The target is the tetratrico peptide repeat group 5 domain-containing protein.

Target sequence: MDEFWESQVEAFWKNCYGKDAVQLRKELEQLLAGMDPKDPRVLFEIASLHDFLGEEERAVAPYQQALDSGLSGQKREEALIQLASTLRNLGQFHQAISLLQLFPSTSELHADAQGFLALALLDAGHSAEAVRTAVTALAPHTRLYARALTAYAQDLSVPGVAQA

Starting minibinder sequence: SERLDFAAGAFTRESREAFERRLEEIEARGPSDPDRTLLRIARRLLEAAEGGRDPFDFRATFRAAFRILESIP

A model of the two together, with the target as the first chain:
Amino acid sequence: MDEFWESQVEAFWKNCYGKDAVQLRKELEQLLAGMDPKDPRVLFEIASLHDFLGEEERAVAPYQQALDSGLSGQKREEALIQLASTLRNLGQFHQAISLLQLFPSTSELHADAQGFLALALLDAGHSAEAVRTAVTALAPHTRLYARALTAYAQDLSVPGVAQA
Amino acid sequence: SERLDFAAGAFTRESREAFERRLEEIEARGPSDPDRTLLRIARRLLEAAEGGRDPFDFRATFRAAFRILESIP
């Protein structure tokens, strides 16, 4: 039963491109009609549609409610990144930074989170920290100079140590 | 109407067609080198968005492409 519902949600998103907002709202509403409206998976899909339609202000609450209701696994990490990106688009840079700093280095989406963190740090006026974050995350994926890139990124440390 | 539909980054068939027409219009006028670079970036982002399977990744990429294209006079 849950696998069938998840398959239907997956198909909805696979076929969402090019449809207008009225059609998308109606189709998602129909998919969710048999579900508990407080289910974190339901709240996540509601938030995702608002975000997809460019309704960032309306996406924030259902993202947060999904997380507060115990959204788990990879969907939890996706929701954290998506909420942070939405908050950044709304100018809430410090809230976005706080969420993106919660990813342990062992997370599958750690590098993704570091990329969005760097963008939020830059928007918040923390340019050196943004570059440090981005280059440190990039370095393991380079061919020859990972150690040098990591070392130089770490030189971009705290304000007042500018000679580095 | 020749207005680019920027509906906060929302993707529609009409927005895509307007995006393509705008690209072609700017290219036909012989853009400056900086504007050529922006056109190349915008086109690659649109192409990347259409190849994506994740709706968040698609929407973010599409939004970026539109914002870049709209920045060109």
């Amino acid at each position: 039963m849950d696998e069938f519902w998840e398959s239907q949600v997956e198909a909805f998103w696979k076929n969402c491109y090019g449809k207008d907002a009225v059609q998308l709202r109606k189709e998602l509403e129909q998919l969710l009609a048999g579900m508990d409206p407080k289910d974190p998976r339901v709240l996540f899909e509601i938030a995702s549609l608002h975000d997809f339609l460019g309704e960032e202000e309306r996406a924030v609450a259902p993202y947060q409610q999904a997380l507060d209701s115990g959204l788990s696994g990879q969907k939890r990490e996706e929701a954290l990144i998506q909420l942070a990106s939405t908050l950044r688009n709304l100018g809430q840079f410090h809230q976005a930074i706080s969420l993106l700093q919660l990813f342990p280095s062992t997370s599958e989406l750690h590098a993704d989170a570091q990329g969005f963190l760097a963008l939020a740090l830059l928007d918040a006026g923390h340019s050196a920290e943004a570059v440090r974050t981005a280059v440190t995350a990039l370095a393991p994926h380079t061919r020859l100079y990972a150690r040098a890139l990591t070392a130089y990124a770490q030189d971009l440390s705290v304000p007042g140590v500018a000679q580095a | 109407s020749e207005r680019l539909d920027f509906a906060a980054g929302a993707f529609t068939r009409e927005s895509r067609e307007a995006f393509e027409r705008r690209l072609e219009e700017i290219e036909a006028r012989g853009p400056s080198d900086p504007d050529r670079t922006l056109l190349r970036i915008a086109r690659r982002l649109l192409e990347a968005a259409e190849g994506g399977r994740d709706p968040f990744d698609f929407r973010a990429t599409f939004r970026a492409a539109f914002r870049i294209l709209e920045s060109i006079p």

Every structure and outcome here is a computer prediction, unconfirmed by experiment.

## Mutant 1: position 55

Q: Could p.Pro55Leu cost the binder some of its grip on the target?

A: Yes, the predicted grip loosens greatly. Pro55, in the binder's third helix, rests against target Trp13, whereas the leucine mutant cannot be placed reliably on the target. Proline's compact ring probably fits against tryptophan in a way a longer, branched side chain cannot. The starting design remains the running best.

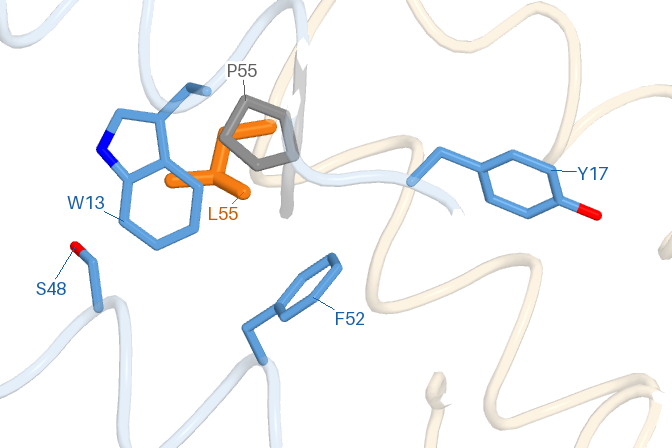
The p.Pro55Leu site, with the old side chain in gray, the new one in orange, and target Trp13, Tyr17, Ser48 and Phe52 in blue. These views use one predicted model apiece and draw its polar contacts as dashes; the description keeps to bonds found in a majority of the models.

## Mutant 2: position 56

Q: How does p.Phe56His alter the way the binder recognises the target?

A: Predicted recognition worsens sharply. Phe56, in the binder's third helix, lies against target Gln82, Ser85 and Phe116. With histidine, no convincing complex emerges, perhaps because its smaller, more polar ring covers this patch poorly. Phenylalanine stays.

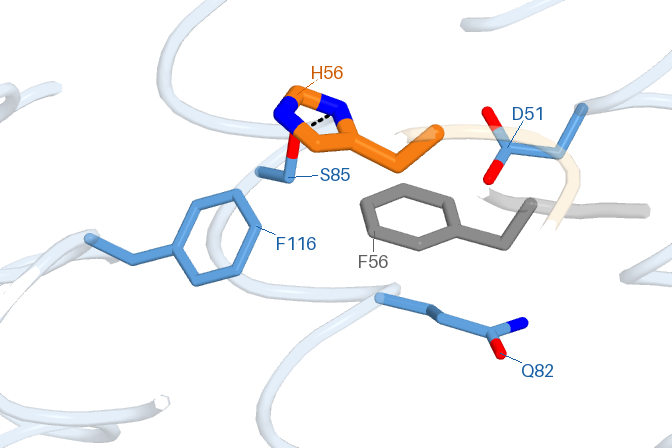
The p.Phe56His site with target Asp51, Gln82, Ser85 and Phe116.

## Mutant 3: position 11

Q: Does p.Phe11Pro reduce how well the binder holds onto the target?

A: No, the modelled hold is about the same. Phe11, in a binder loop, has no consistent target contact in this design. Proline meets target Phe52, and binder Ala10 comes to rest on target Leu53. These added contacts bring no clear benefit, and the mutation is not kept.

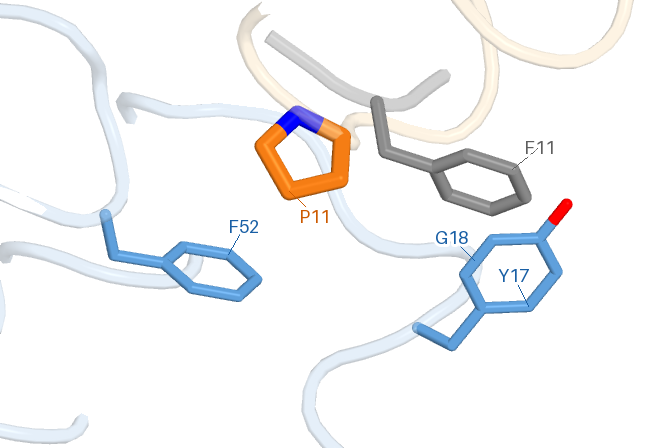
The p.Phe11Pro site with target Tyr17, Gly18 and Phe52.

## Mutant 4: position 56

Q: Should I expect p.Phe56Pro to leave binding intact, or change it?

A: Expect a large change for the worse. The binder loses the ring that covers target Gln82, Ser85 and Phe116, and its placement becomes uncertain. Proline may also disturb the helix, but since histidine fares badly too, the simpler inference is that this site prefers a large nonpolar ring. The running best is unchanged.

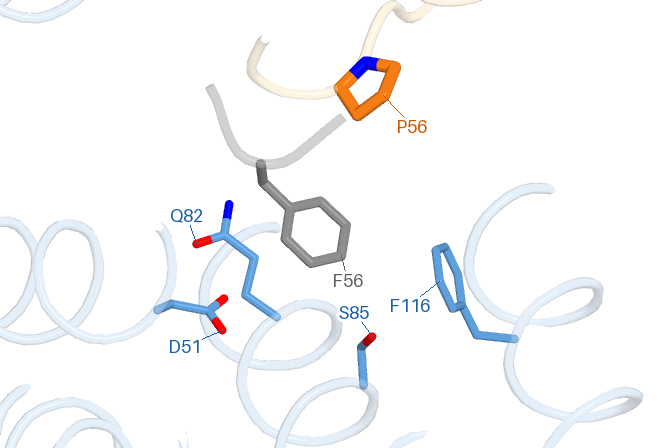
The p.Phe56Pro mutant laid onto the earlier design's pose, with target Asp51, Gln82, Ser85 and Phe116.

## Mutant 5: position 8

Q: Relative to the running best, is the p.Ala8Val mutant a tighter or a looser binder?

A: Far looser, in the prediction. Ala8 sits in a binder loop without any lasting target contact, yet valine leaves the binding arrangement unresolved. The contacts do not explain this, though a branched side chain might distort the loop. Alanine stays.

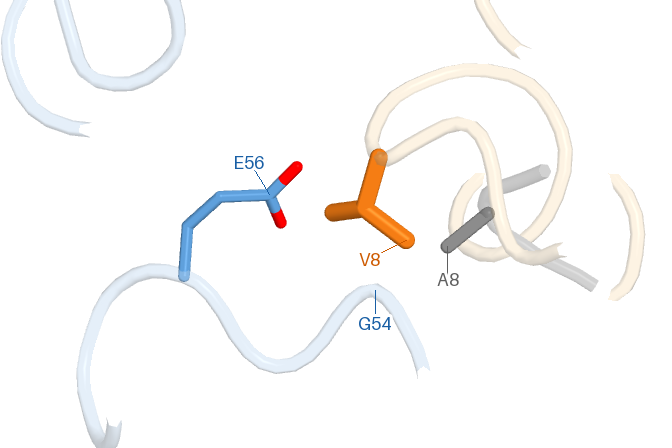
The p.Ala8Val site with target Gly54 and Glu56.

## Mutant 6: position 63

Q: Would the binder bind better or worse after p.Arg63Gln?

A: Worse, as modelled. Arg63, in the binder's third helix, leans on target Asn89, and the glutamine mutant has no dependable placement. Being shorter and uncharged, glutamine may be less suited to reaching Asn89 beside the target's acidic Glu56. The mutation is dropped.

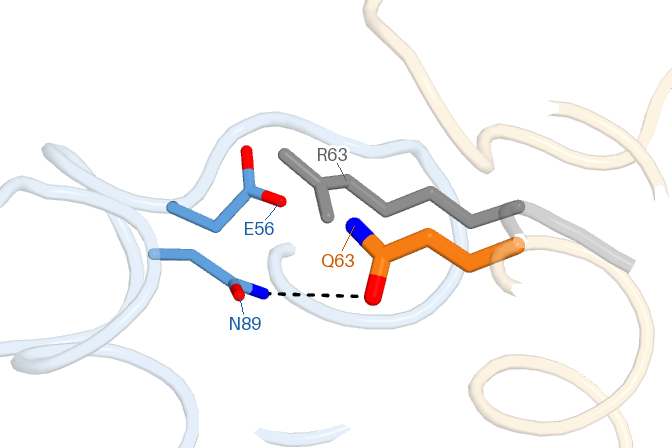
The p.Arg63Gln site with target Glu56 and Asn89.

## Mutant 7: position 59

Q: Could p.Arg59Ile cost the binder some of its grip?

A: Yes, the computed grip loosens. From the third helix, binder Arg59 hydrogen-bonds to the backbone of target Asp51, forms a salt bridge with target Glu56, and packs against both and target Phe52. Isoleucine can make neither polar interaction, which may be why no clear complex emerges. Arginine stays.

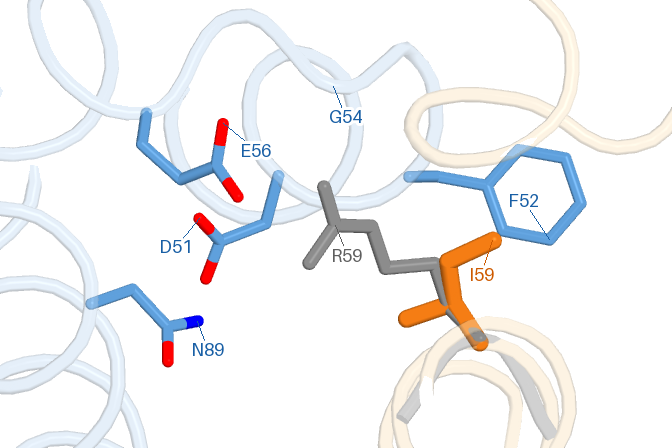
The p.Arg59Ile site with target Asp51, Phe52, Gly54, Glu56 and Asn89.

## Mutant 8: position 59

Q: How does p.Arg59Leu alter recognition of the target?

A: Predicted recognition worsens. Leucine also gives up arginine's bonds to target Asp51 and Glu56, leaving the binder's position in doubt. Similar results from two differently shaped nonpolar residues suggest that this acidic patch calls for charge and reach. The starting design is still the running best.

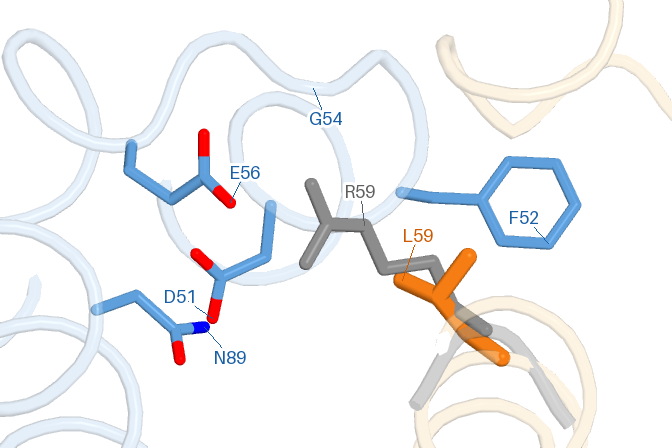
The p.Arg59Leu site with target Asp51, Phe52, Gly54, Glu56 and Asn89.

## Mutant 9: position 58

Q: Does p.Phe58Met reduce how well the binder holds on?

A: No, the predicted hold becomes firmer. Phe58, in the binder's third helix, presses against target Tyr17 and Phe52, while methionine only grazes Tyr17. The gains come elsewhere: binder Ala10, Glu14 and Arg16 now pack against target Leu53, Asp20 and Tyr17, respectively. A slimmer, flexible side chain may let that loop and the first helix settle closer. This mutant becomes the running best.

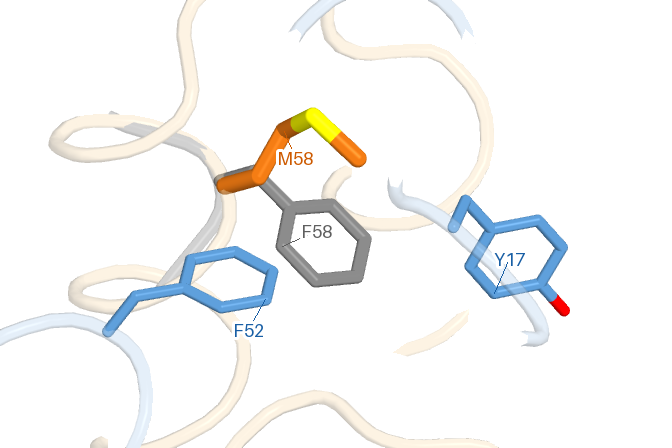
The p.Phe58Met site with target Tyr17 and Phe52.

## Mutant 10: position 16

Q: Should I expect p.Arg16Tyr to leave binding intact, or change it?

A: Expect a change for the worse. In the running best, Arg16 of the binder's first helix lies along target Tyr17 and hydrogen-bonds to it. Tyrosine makes only glancing contact, probably because its rigid ring cannot follow arginine's long, flexible path. Arginine stays.

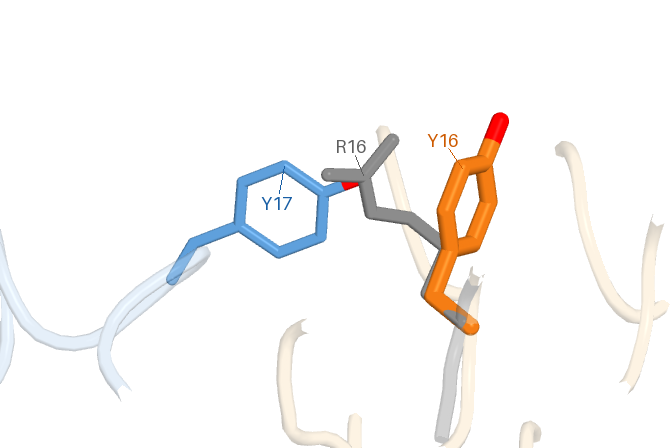
The p.Arg16Tyr site with target Tyr17.

## Mutant 11: position 12

Q: Relative to the running best, is the p.Thr12Tyr mutant tighter or looser?

A: Much looser, as computed. Binder loop residue Thr12 lightly brushes target Lys19, Ala21, Leu24 and Leu53. With tyrosine, the binder finds no trustworthy fit, suggesting that these surroundings leave too little room for a bulky ring. The mutation is discarded.

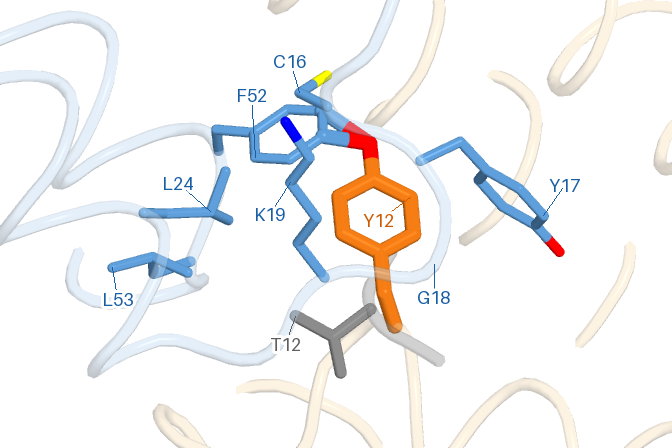
The p.Thr12Tyr site with target residues including Lys19, Leu24, Phe52 and Leu53.

## Mutant 12: position 11

Q: Would the binder bind better or worse after p.Phe11Gln?

A: Worse, according to the prediction. Binder Phe11 now sits against target Tyr17 and Phe52, and glutamine keeps both contacts. Binder Ala10 gains a backbone hydrogen bond with target Phe52, and binder Arg59 gains contact with target Asp51, but binder Pro55 loses its packing against Phe52. A polar amide may suit this aromatic patch less well than phenylalanine, or the nonpolar proline tolerated in the starting design. Phenylalanine stays.

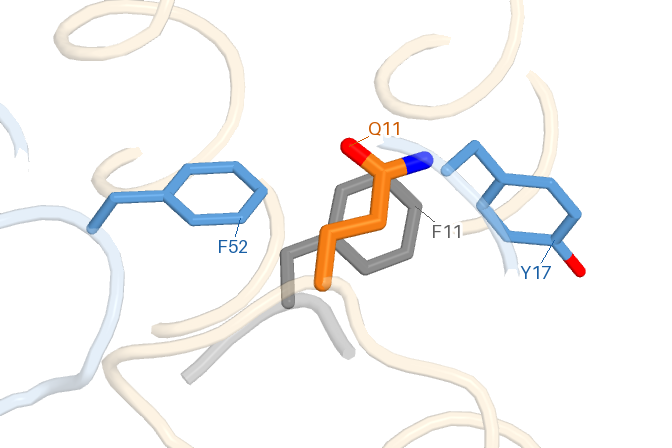
The p.Phe11Gln site with target Tyr17 and Phe52.

## Mutant 13: position 10

Q: Could p.Ala10Gly cost the binder some of its grip?

A: No, the modelled grip tightens. Binder loop residue Ala10 rests on target Leu53, whereas glycine merely skims target Phe52, Leu53 and Gly54. Binder Arg13 also loses a hydrogen bond to the backbone of target Gly18. The contacts do not account for the gain, though glycine's backbone freedom may relax the loop. The mutation joins p.Phe58Met in the running best.

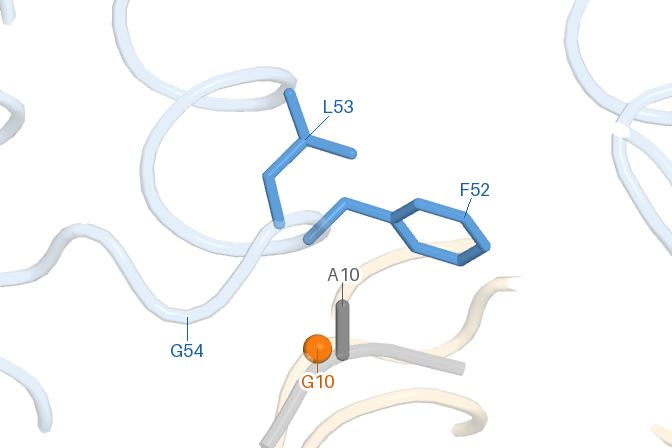
The p.Ala10Gly site with target Phe52, Leu53 and Gly54.

## Mutant 14: position 56

Q: How does p.Phe56His alter recognition when made in the present running best?

A: Predicted recognition again worsens greatly. Replacing the phenyl ring beside target Gln82, Ser85 and Phe116 leaves no well-defined complex. The mutations at binder positions 10 and 58 apparently do not relieve the need for that ring, so it stays.

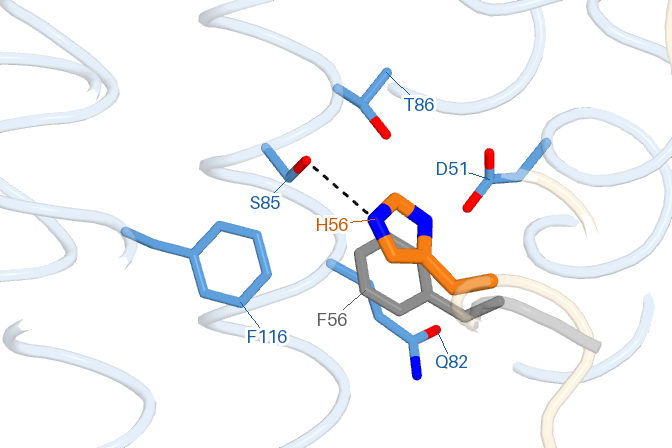
The p.Phe56His site with target Asp51, Gln82, Ser85, Thr86 and Phe116.

## Mutant 15: position 13

Q: Does p.Arg13Phe reduce the binder's hold on the target?

A: Yes, the computed hold is much reduced. Arg13, in the binder's first helix, forms a salt bridge with target Asp20 and a backbone-to-backbone hydrogen bond with target Lys19. Phenylalanine keeps neither and scarcely reaches target Gly18, while binder Thr12 loses its packing against target Ala21. The charge pair probably helps anchor this whole stretch. Arginine stays.

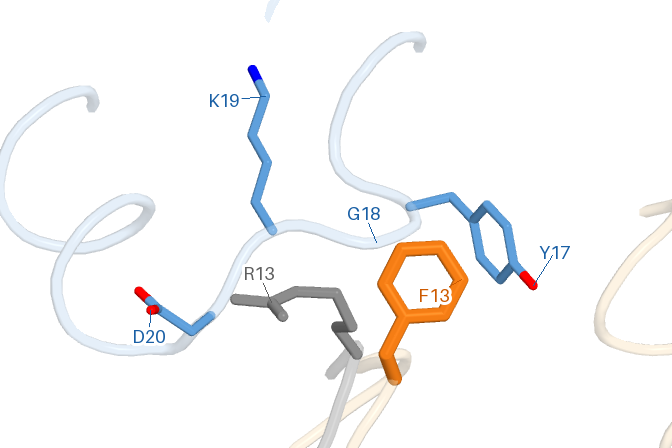
The p.Arg13Phe site with target Tyr17, Gly18, Lys19 and Asp20.

## Mutant 16: position 54

Q: Should I expect p.Asp54His to leave binding intact, or change it?

A: Expect a change for the better. Asp54, in the loop before the binder's third helix, puts a negative charge close to the target's negative Glu78. Histidine hydrogen-bonds to that glutamate instead. Trading repulsion for a bond seems to outweigh the loss of a salt bridge between binder Arg59 and target Asp51. The mutation is kept.

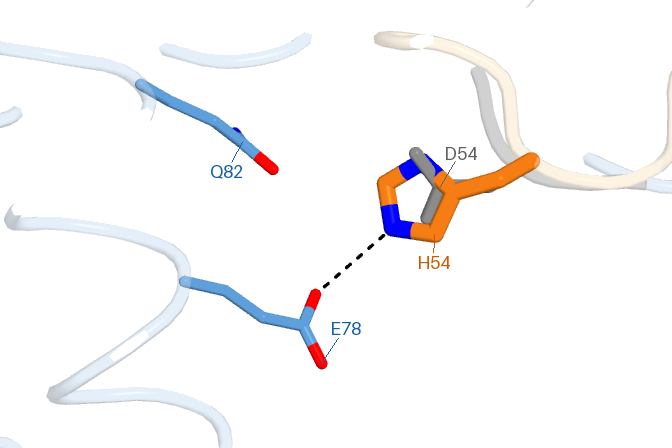
The p.Asp54His site with target Glu78 and Gln82.

## The overall best design

The best design carries p.Ala10Gly/p.Asp54His/p.Phe58Met. It is predicted to bind far better than the starting design, with a confidently modelled interface.

Final sequence: SERLDFAAGGFTRESREAFERRLEEIEARGPSDPDRTLLRIARRLLEAAEGGRHPFDMRATFRAAFRILESIP

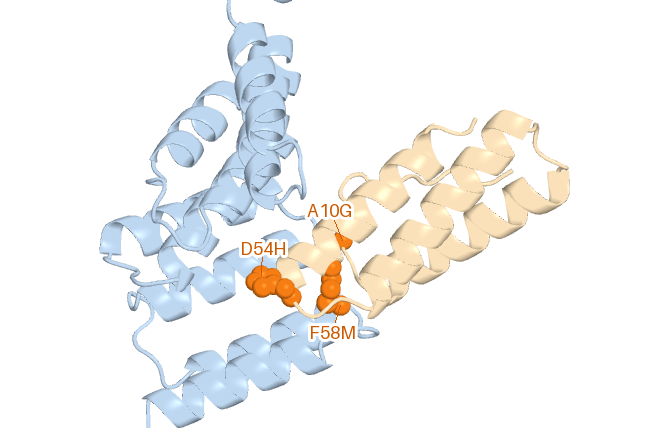
The whole final complex, with the target in pale blue, the binder in pale orange and the side chains that differ from the start as orange spheres.

## What this target wants from a binder

The predictions favor nonpolar rings at three binder positions: Pro55 against target Trp13 and Phe52, Phe56 against target Gln82 and Ser85, and Phe11 against target Tyr17 and Phe52. Around these they favor long, positively charged hydrogen-bond donors. Binder Arg13 pairs with target Asp20, and binder Arg59 and Arg63 both pair with target Glu56 while hydrogen-bonding to target Asp51 and Asn89, respectively. Target Tyr17 bonds to binder Arg16 and also to binder Glu50, which no mutant tests.

They also favor flexible methionine at binder position 58, glycine at 10, and a hydrogen-bonding histidine in place of an acid at 54, opposite target Glu78. The changes to avoid, on this computed evidence, are added bulk at binder positions 8 and 12, a polar amide at 11, loss of the Pro55 or Phe56 side chains, and uncharged replacements for the arginines at 13, 16, 59 and 63.